User: How can an antibody grip a surface where greasy side chains sit among charges and exposed backbone, all needing partners once water is displaced? The target is penicillin-binding protein activator LpoB from Nitrospirota.

Target sequence: MTDPVTRRTYGRFQIYGLSVLCFLIWSVAGCSSNNLKQFVRPNYDINAVKTVAVLPFRNLTSDNYAGEKIRSKISIELLSRGVNIIEPGEIFSVMQELKIKSVDSMRNNDMVSVGSMLKVDTVLTGSVEAFGISRGITVSYPEVSVHLVMFDTITGNIVWSAWRTSGGASFWTRHFGAEGSTLDNVSERVIKEAFDALYGH

Starting Fv: VH: EVQLVESGGGLVQPGGSLRLSCAASEFNFSKVNMSWVRQAPGKGLEWVSVISASGRKIYADSVKGRFTISRDNSKNTLYLQMNSLRAEDTGVYYCARLDSKQDEYWGQGTLVTVSS VL: DIQMTQSPSSLSASVGDRVTITCQASQDISKYLNWYQQKPGKAPKLLIFDAKQRATGVPSRFSASGSGTDFTFTISSLQPEDIATYYCHQNFFILWTFGQGTRLEIK

Here is the predicted structure of the unmutated complex.
Amino acid sequence: MTDPVTRRTYGRFQIYGLSVLCFLIWSVAGCSSNNLKQFVRPNYDINAVKTVAVLPFRNLTSDNYAGEKIRSKISIELLSRGVNIIEPGEIFSVMQELKIKSVDSMRNNDMVSVGSMLKVDTVLTGSVEAFGISRGITVSYPEVSVHLVMFDTITGNIVWSAWRTSGGASFWTRHFGAEGSTLDNVSERVIKEAFDALYGH
Amino acid sequence: EVQLVESGGGLVQPGGSLRLSCAASEFNFSKVNMSWVRQAPGKGLEWVSVISASGRKIYADSVKGRFTISRDNSKNTLYLQMNSLRAEDTGVYYCARLDSKQDEYWGQGTLVTVSS
Amino acid sequence: DIQMTQSPSSLSASVGDRVTITCQASQDISKYLNWYQQKPGKAPKLLIFDAKQRATGVPSRFSASGSGTDFTFTISSLQPEDIATYYCHQNFFILWTFGQGTRLEIK
């Protein structure tokens, strides 16, 4: 049962690759509108994760509230999938008790400690890399880019990491006036698509 | 001072059952992960099982299906139910708190002997 | 399962000697390697975590290094109370594993 890592990794990537490419009939440009890159730890049963602590997100954008806006949407998305979440106030209290000033300084041991004190199966955090209205040559468009990282609370290891980015200028030029083009709706879609890839099927 | 005290070890025949207990004190038991680690006579350490603070349970392949880890947070007690015991299950069983942020804590162990 | 191989299996050294024990993982475990000391009749005691970090109260003569698959544990000046069996332990993969142990004795 010690199958080569390449065989397991190859099978996983092929499955996710096919899911991303299954929309070729709809539009070649449409399938290229959202970039997803992810890692899923082999042999980790993500469907057994029932309770998650969504930690503060690193905000790399000019919108001072982007981190909390994305964190809130992630929390709602997890709830909609039947995953329990921990209230932000309780997370803040535990981080203060452990003398953790920011998620940037957390190590794997900190993920275990925070997770066990909150009684969660995994800890989810990451960064918001774009969040706002961007100006293209012909169109202004919403741009959302997130990096998600999920840690197991027994080992402290990364079990899922994903980058998801909304469509760029060329996508919105072809889809001028499309429904769901607000920053809020695009944010929800980027997050939903990331979790669809994780839970998929 | 953190204390972990194992009990319930003894002599048992192959195929029999035994329940180990670990009484914990001087820390918030309900908020930590707890493990069982065993050591056969004259041999090395073998991790057996862990139960997380959230109640998730993981077992070594050698005991999966025969052993059940559990916890009672109201009694600050960790349990290991051992069924279908085999001679190779003989050893000292340690209750351990293996948090990576803090010093680890181990009990003194309880001896399980499986022999005809 | 991840195999953890220690070398040597046993070792004799004199008080004051520098003692080195190695541990090799069958797969890359990054920095997630711990070192334990176990004296006869006692529970194991954590000495080193995350490849090189000394646990609270561990004397400075104990040190360790390594990452990936190759790890080293060193006692810079052996003391009589260091007679024990030493174990490496990986906690990177869910099925945690220990090395087979290195028994250290004084000549």
């Amino acid at each position: 049962m010690t199958d080569p890592v390449t065989r397991r990794t190859y099978g996983r990537f092929q499955i996710y690759g096919l899911s991303v490419l299954c929309f070729l009939i709809w539009s070649v440009a449409g399938c290229s509108s959202n970039n997803l890159k992810q890692f899923v730890r082999p042999n980790y049963d993500i469907n057994a994760v029932k309770t998650v602590a969504v930690l503060p997100f690193r905000n790399l954008t000019s919108d001072n509230y982007a981190g909390e806006k994305i964190r809130s949407k992630i929390s709602i998305e997890l709830l909609s999938r039947g995953v329990n979440i921990i209230e932000p106030g309780e997370i803040f209290s535990v981080m203060q008790e452990l003398k953790i000033k920011s998620v940037d300084s957390m190590r794997n041991n900190d993920m275990v400690s925070v997770g066990s004190m909150l009684k969660v199966d995994t800890v989810l955090t990451g960064s918001v890399e774009a969040f706002g209205i961007s100006r293209g040559i012909t169109v202004s468009y919403p741009e959302v880019s997130v990096h998600l990282v999920m840690f197991d609370t027994i080992t402290g290891n990364i079990v899922w990491s994903a980058w998801r980015t909304s469509g760029g200028a060329s996508f919105w030029t072809r889809h001028f006036g499309a429904e769901g083009s607000t920053l809020d709706n695009v944010s929800e879609r980027v997050i939903k698509e990331a979790f669809d890839a994780l839970y998929g099927h | 001072e953190v204390q972990l005290v194992e009990s319930g070890g003894g002599l048992v025949q192959p195929g029999g059952s035994l329940r180990l207990s670990c009484a914990a004190s001087e820390f918030n038991f309900s908020k930590v992960n707890m493990s069982w680690v065993r050591q056969a006579p004259g041999k090395g350490l073998e991790w057996v099982s862990v139960i997380s603070a959230s109640g998730r349970k993981i077992y070594a392949d050698s005991v999966k299906g025969r052993f059940t880890i559990s916890r009672d947070n109201s009694k600050n007690t960790l349990y290991l139910q051992m069924n279908s015991l085999r001679a190779e299950d003989t050893g000292v069983y340690y209750c351990a708190r293996l948090d990576s942020k803090q010093d680890e804590y181990w009990g003194q162990g309880t001896l399980v002997t499986v022999s005809s | 399962d991840i195999q953890m191989t220690q070398s040597p299996s046993s070792l004799s050294a004199s008080v004051g000697d520098r003692v080195t024990i190695t541990c090799q993982a069958s797969q890359d475990i990054s920095k997630y390697l711990n070192w334990y000391q176990q004296k006869p009749g006692k529970a194991p005691k954590l000495l080193i975590f995350d490849a090189k970090q000394r646990a609270t109260g561990v004397p400075s003569r104990f040190s360790a290094s390594g990452s990936g698959t190759d790890f080293t544990f060193t006692i810079s000046s052996l003391q009589p109370e260091d007679i024990a069996t030493y174990y490496c332990h990986q906690n990177f993969f869910i099925l945690w594993t220990f090395g087979q142990g290195t028994r250290l004795e004084i000549k």

Reply: It has to match both shape and polarity. Every structure and binding effect here is computed by a predictive model, not measured. Numbering is sequential along each chain; antibody residues carry VH or VL, and the rest are the target's.

At the start, VH CDR2 gathers around Ile154 and reaches Lys119 and Asp121, while VL meets Asn108, Thr155 and Asn157.

User: What does VH S54V with VH S100G do?

Reply: The pair is predicted to be very harmful. VH Ser54 rests against Lys119 and Val120 and hydrogen-bonds to Asp121, while VH Ser100 has no stable contact. The mutant cannot be placed reliably. Valine lacks the hydroxyl for that bond, and glycine may loosen CDR3, so either could be responsible.

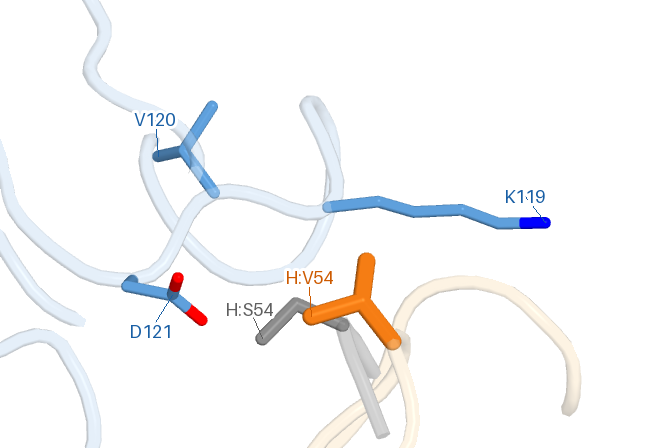
VH S54V overlaid on the earlier pose by Lys119, Val120 and Asp121, with the old side chain gray, the new orange and the target blue. Each close-up shows one of several predicted models, with close polar atoms joined by dashes; the description keeps to bonds found in a majority of the models.

User: And VH K31L with VL Y32S?

Reply: This mutant is predicted to be strongly deleterious. VH Leu31 still touches Met117 but loses the backbone hydrogen bond to Ser116. VL Tyr32 lies against Asn108 and hydrogen-bonds to it, whereas the small serine only grazes Asn157. VH Ala53 also leaves Lys119, so several losses may contribute.

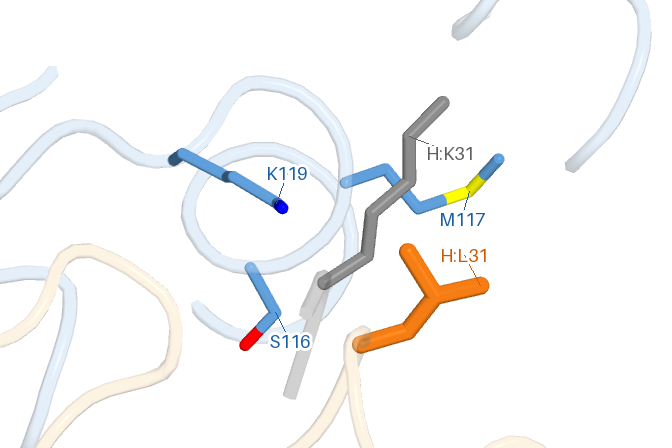
VH K31L with Ser116, Met117 and Lys119.

User: What about VH S100T with VL N91F?

Reply: They are predicted to be neutral, so the starting design remains the current lead. VH residue 100 still has no steady partner, and VL residue 91 only brushes Thr155, even with an aromatic ring.

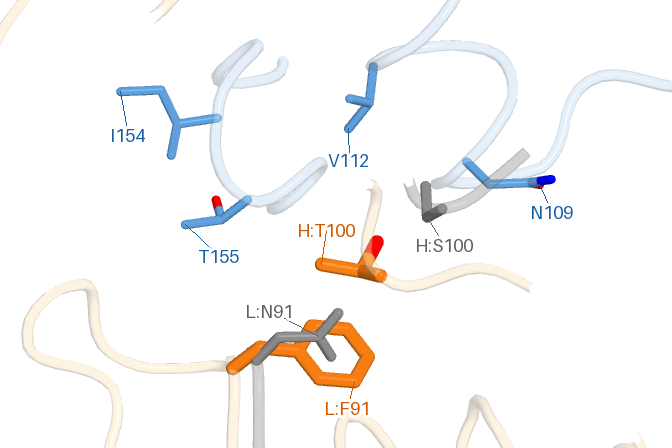
VH S100T and VL N91F with Asn109, Val112, Ile154 and Thr155.

User: VH S100L with VH K101P?

Reply: Together they are predicted to be very harmful. Proline cannot keep the salt bridge from VH Lys101 to Asp110, and a bulky leucine next door may distort CDR3. Without a dependable pose, the cause is uncertain.

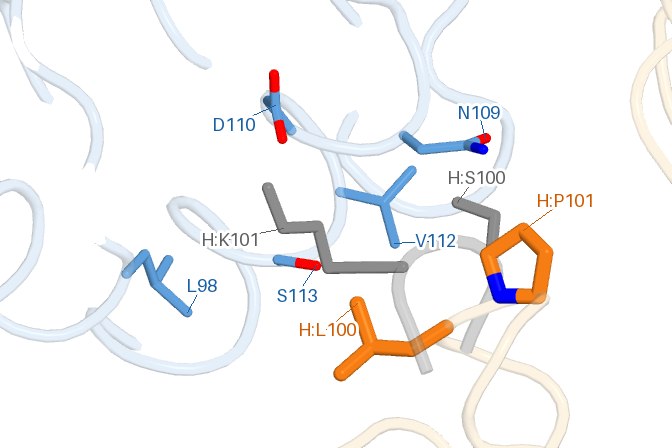
VH S100L and K101P overlaid on the earlier pose near Asn109, Asp110 and Val112.

User: How about VH S30E with VL F93D?

Reply: This pair is predicted to be beneficial and becomes the current lead. VH Ser30 hardly reaches Lys119, but the longer, negative glutamate lies along it and forms a salt bridge. VL residue 93 trades faint contacts with Arg41 and Asn157 for one with Thr155, while VH Ile58 and VL Trp96 ease off Ile154. The salt bridge plausibly explains the gain, though neither mutation is tested alone.

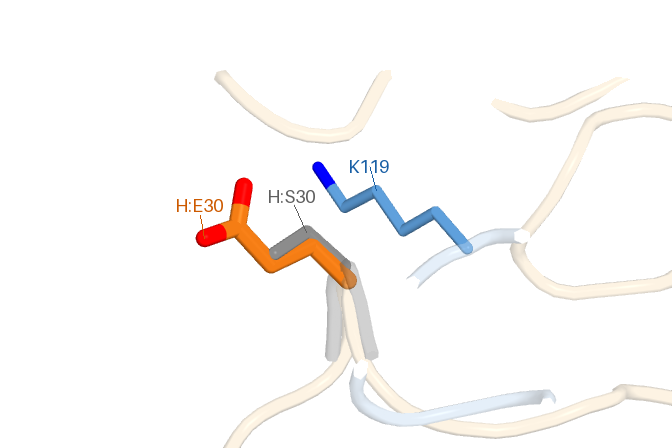
VH S30E beside Lys119.

User: What happens with VH K101P and VL N91R?

Reply: They are predicted to be helpful, and both are carried forward. By now VH Lys101 has no salt bridge and merely skims Asn109, whereas proline settles against that residue. VL Arg91 replaces glancing contacts with a backbone hydrogen bond to Asn157. Proline is evidently tolerated here, so the earlier setback may reflect VH Leu100 or the different background.

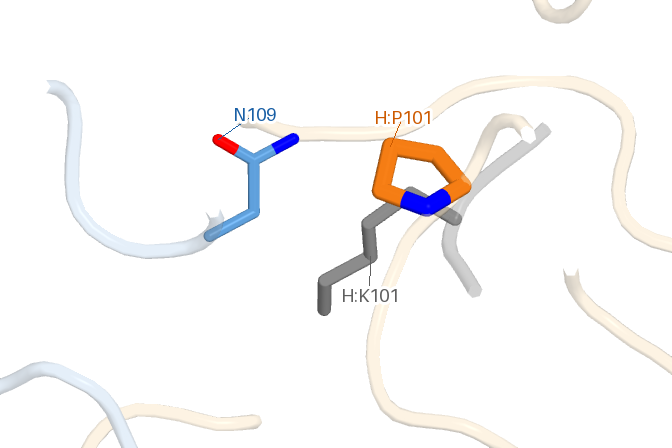
VH K101P beside Asn109.

User: And VH N33D with VH A53P?

Reply: The combination is predicted to be severely deleterious, leaving no trustworthy pose. VH Asn33 hydrogen-bonds to the Thr153 backbone, perhaps as a donor, a role aspartate cannot fill. VH Ala53 nestles against Ser116 and Lys119, where proline could bend CDR2.

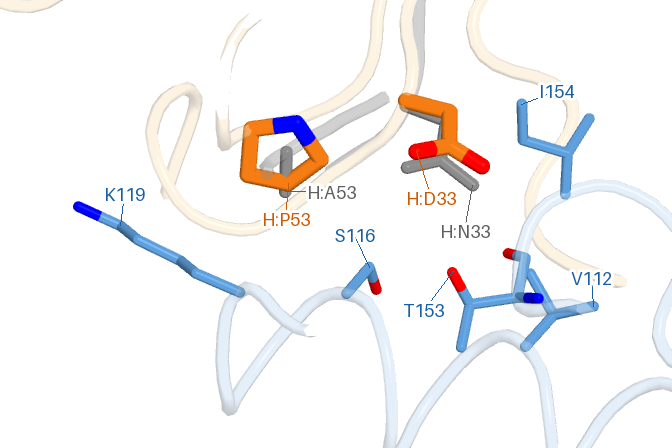
VH N33D and A53P overlaid on the earlier pose near Ser116, Lys119 and Thr153.

User: VH A53Q with VH R56Y?

Reply: These are predicted to be very harmful. VH Arg56 hydrogen-bonds to the Asp121 backbone, leans on Asp121 and Ile154, and forms a salt bridge with Asp152. Tyrosine lacks that charge, and glutamine may overfill the alanine's space, but the mutant's placement is too uncertain to tell.

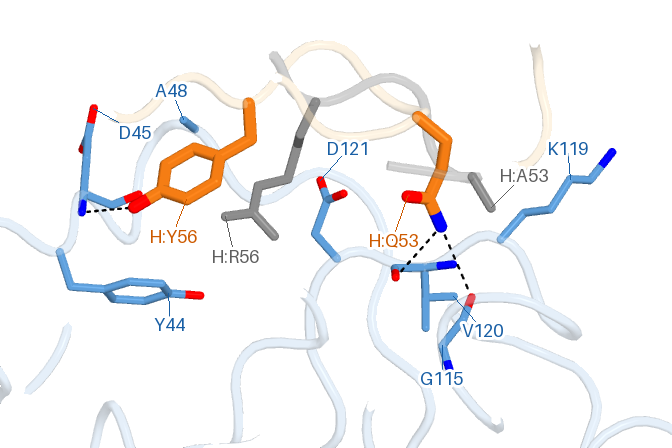
VH A53Q and R56Y with Tyr44, Lys119 and Asp121.

User: What of VH V32T with VH D99T?

Reply: They are predicted to be harmless, but are not kept. VH residue 32 gives up only a faint touch on Ser116, and VH Thr99 sits against Val112 as aspartate does. The bond from VL Arg91 to Asn157 disappears, suggesting it is dispensable.

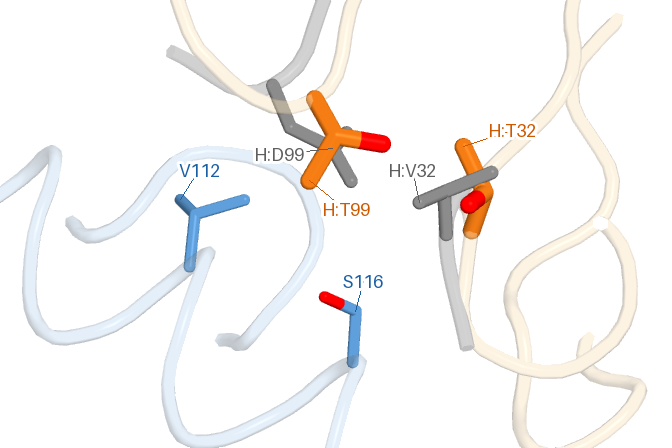
VH V32T and D99T with Val112 and Ser116.

User: And VH N33S with VL Q53L?

Reply: This mutant is predicted to be strongly deleterious. The shorter VH Ser33 loses the Thr153 backbone bond and only grazes Ser116. VH Lys31 also loses its bond to Ser116, and VH Asp99 leaves Val112. VL residue 53 goes from no stable contact to brushing Arg107, so the VH mutation seems the likelier cause.

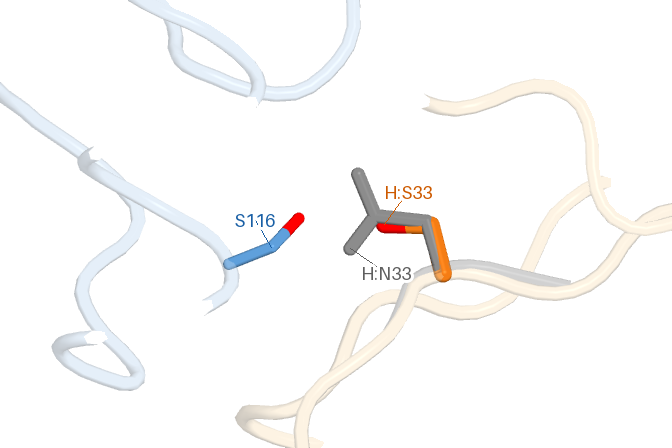
VH N33S near Ser116, with the earlier binder overlaid on the new pose.

User: VH A53E with VH I58W?

Reply: The pair is predicted to be very harmful, and no reliable pose emerges. Glutamate might seem to suit nearby Lys119, but it may not fit where alanine does. Tryptophan also adds bulk where VH Ile58 scarcely meets Ile154.

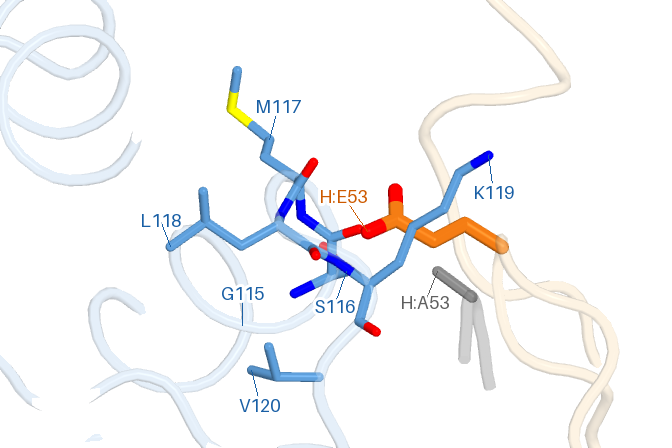
VH A53E overlaid on the earlier pose near Ser116 and Lys119.

User: What about VH E30D with VL K52T?

Reply: These are predicted to be neutral, and the current lead stands. Aspartate preserves both the packing and the salt bridge with Lys119, suggesting that charge matters more than length. VL residue 52 has no steady partner either way.

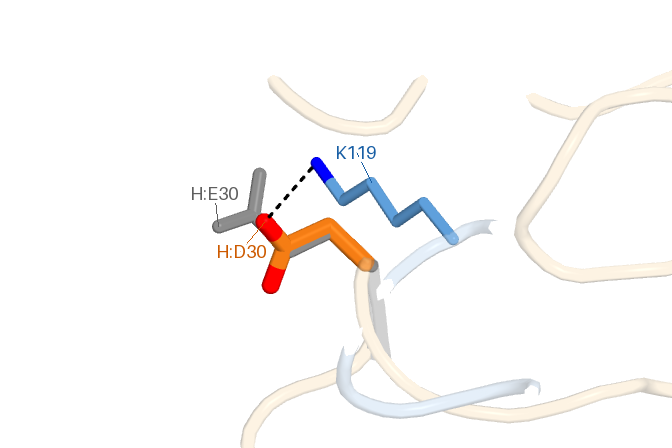
VH E30D beside Lys119.

User: VH S52R with VH S100D?

Reply: They are predicted to be severely deleterious. Little VH Ser52 fits against Ile154, where arginine probably lacks room. VH Ser100 only skims Asn109 and Ser113, though a charge there could also cost something. The mutant has no dependable pose to settle it.

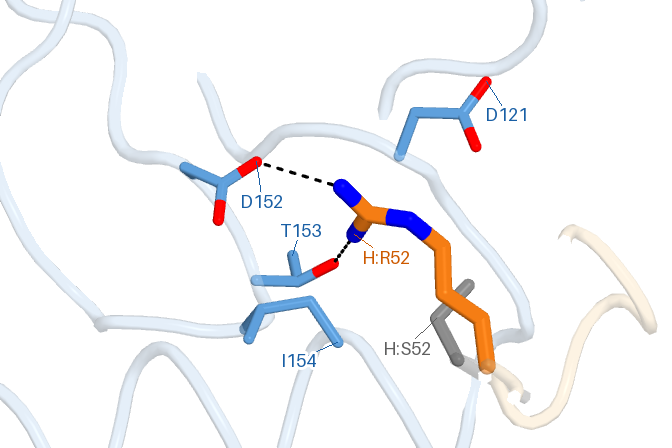
VH S52R with Asp121, Asp152 and Ile154.

User: And VH V32L with VL F92Y?

Reply: This pair is predicted to be harmless and is not adopted. VH residue 32 still just brushes Ser116. VL Tyr92 retains the backbone bond to Asn157 and adds contact with Arg41, without an evident net gain.

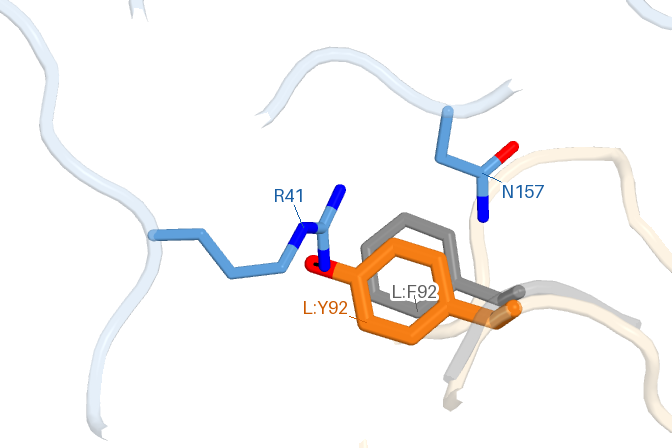
VL F92Y with Arg41 and Asn157.

User: What does VH E30I with VH S54R do?

Reply: It is predicted to be very harmful. Isoleucine forfeits the Lys119 salt bridge. VH Arg54 swaps serine's hydrogen bond to Asp121 for a salt bridge, but it leaves Val120, the pose shifts, and VH Arg56 loses its hold on Asp121. One new charge pair apparently cannot repay those losses.

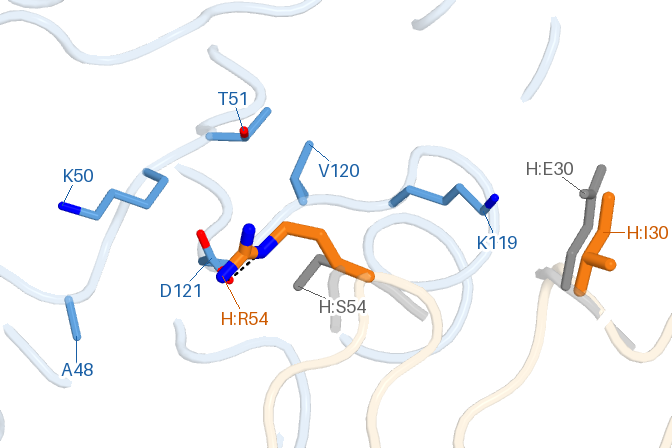
VH E30I and S54R with Lys119, Val120 and Asp121.

User: Which design comes out best?

Reply: The one carrying VH S30E, VH K101P, VL N91R and VL F93D. It is predicted to be far better than the start, with a confidently modelled interface.

Its sequence: VH: EVQLVESGGGLVQPGGSLRLSCAASEFNFEKVNMSWVRQAPGKGLEWVSVISASGRKIYADSVKGRFTISRDNSKNTLYLQMNSLRAEDTGVYYCARLDSPQDEYWGQGTLVTVSS VL: DIQMTQSPSSLSASVGDRVTITCQASQDISKYLNWYQQKPGKAPKLLIFDAKQRATGVPSRFSASGSGTDFTFTISSLQPEDIATYYCHQRFDILWTFGQGTRLEIK

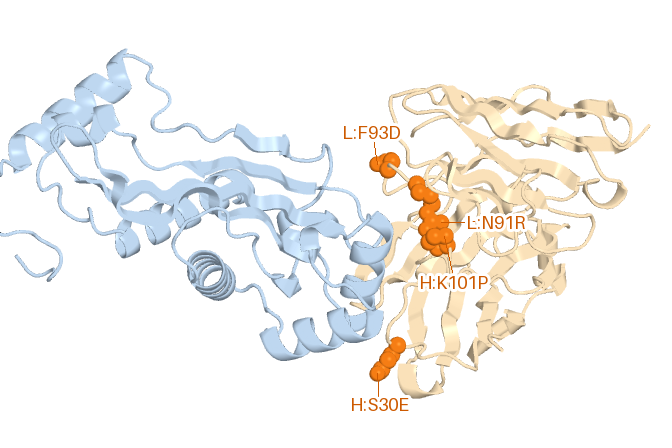
The final complex, with the target pale blue, the binder pale orange and mutated side chains as orange spheres.

User: So what does this target want?

Reply: The predictions favor an acidic side chain at VH 30 for Lys119, asparagine at VH 33 for the Thr153 backbone, and arginine at VH 56 for Asp121 and Asp152. They favor small residues at VH 52 to 54, including a hydroxyl for Asp121, while VH Val50 and VL Trp96 give Ile154 nonpolar cover. Elsewhere, VH Pro101 meets Asn109, VL Tyr32 holds Asn108, and backbone bonds from VH Lys31 and VL Phe92 reach Ser116 and Asn157.

They disfavor bulk in VH CDR2 and the removal of those polar side chains, while VH 32 and VL 92 accept conservative swaps. Because the mutations all come in pairs, each single-position preference remains an inference.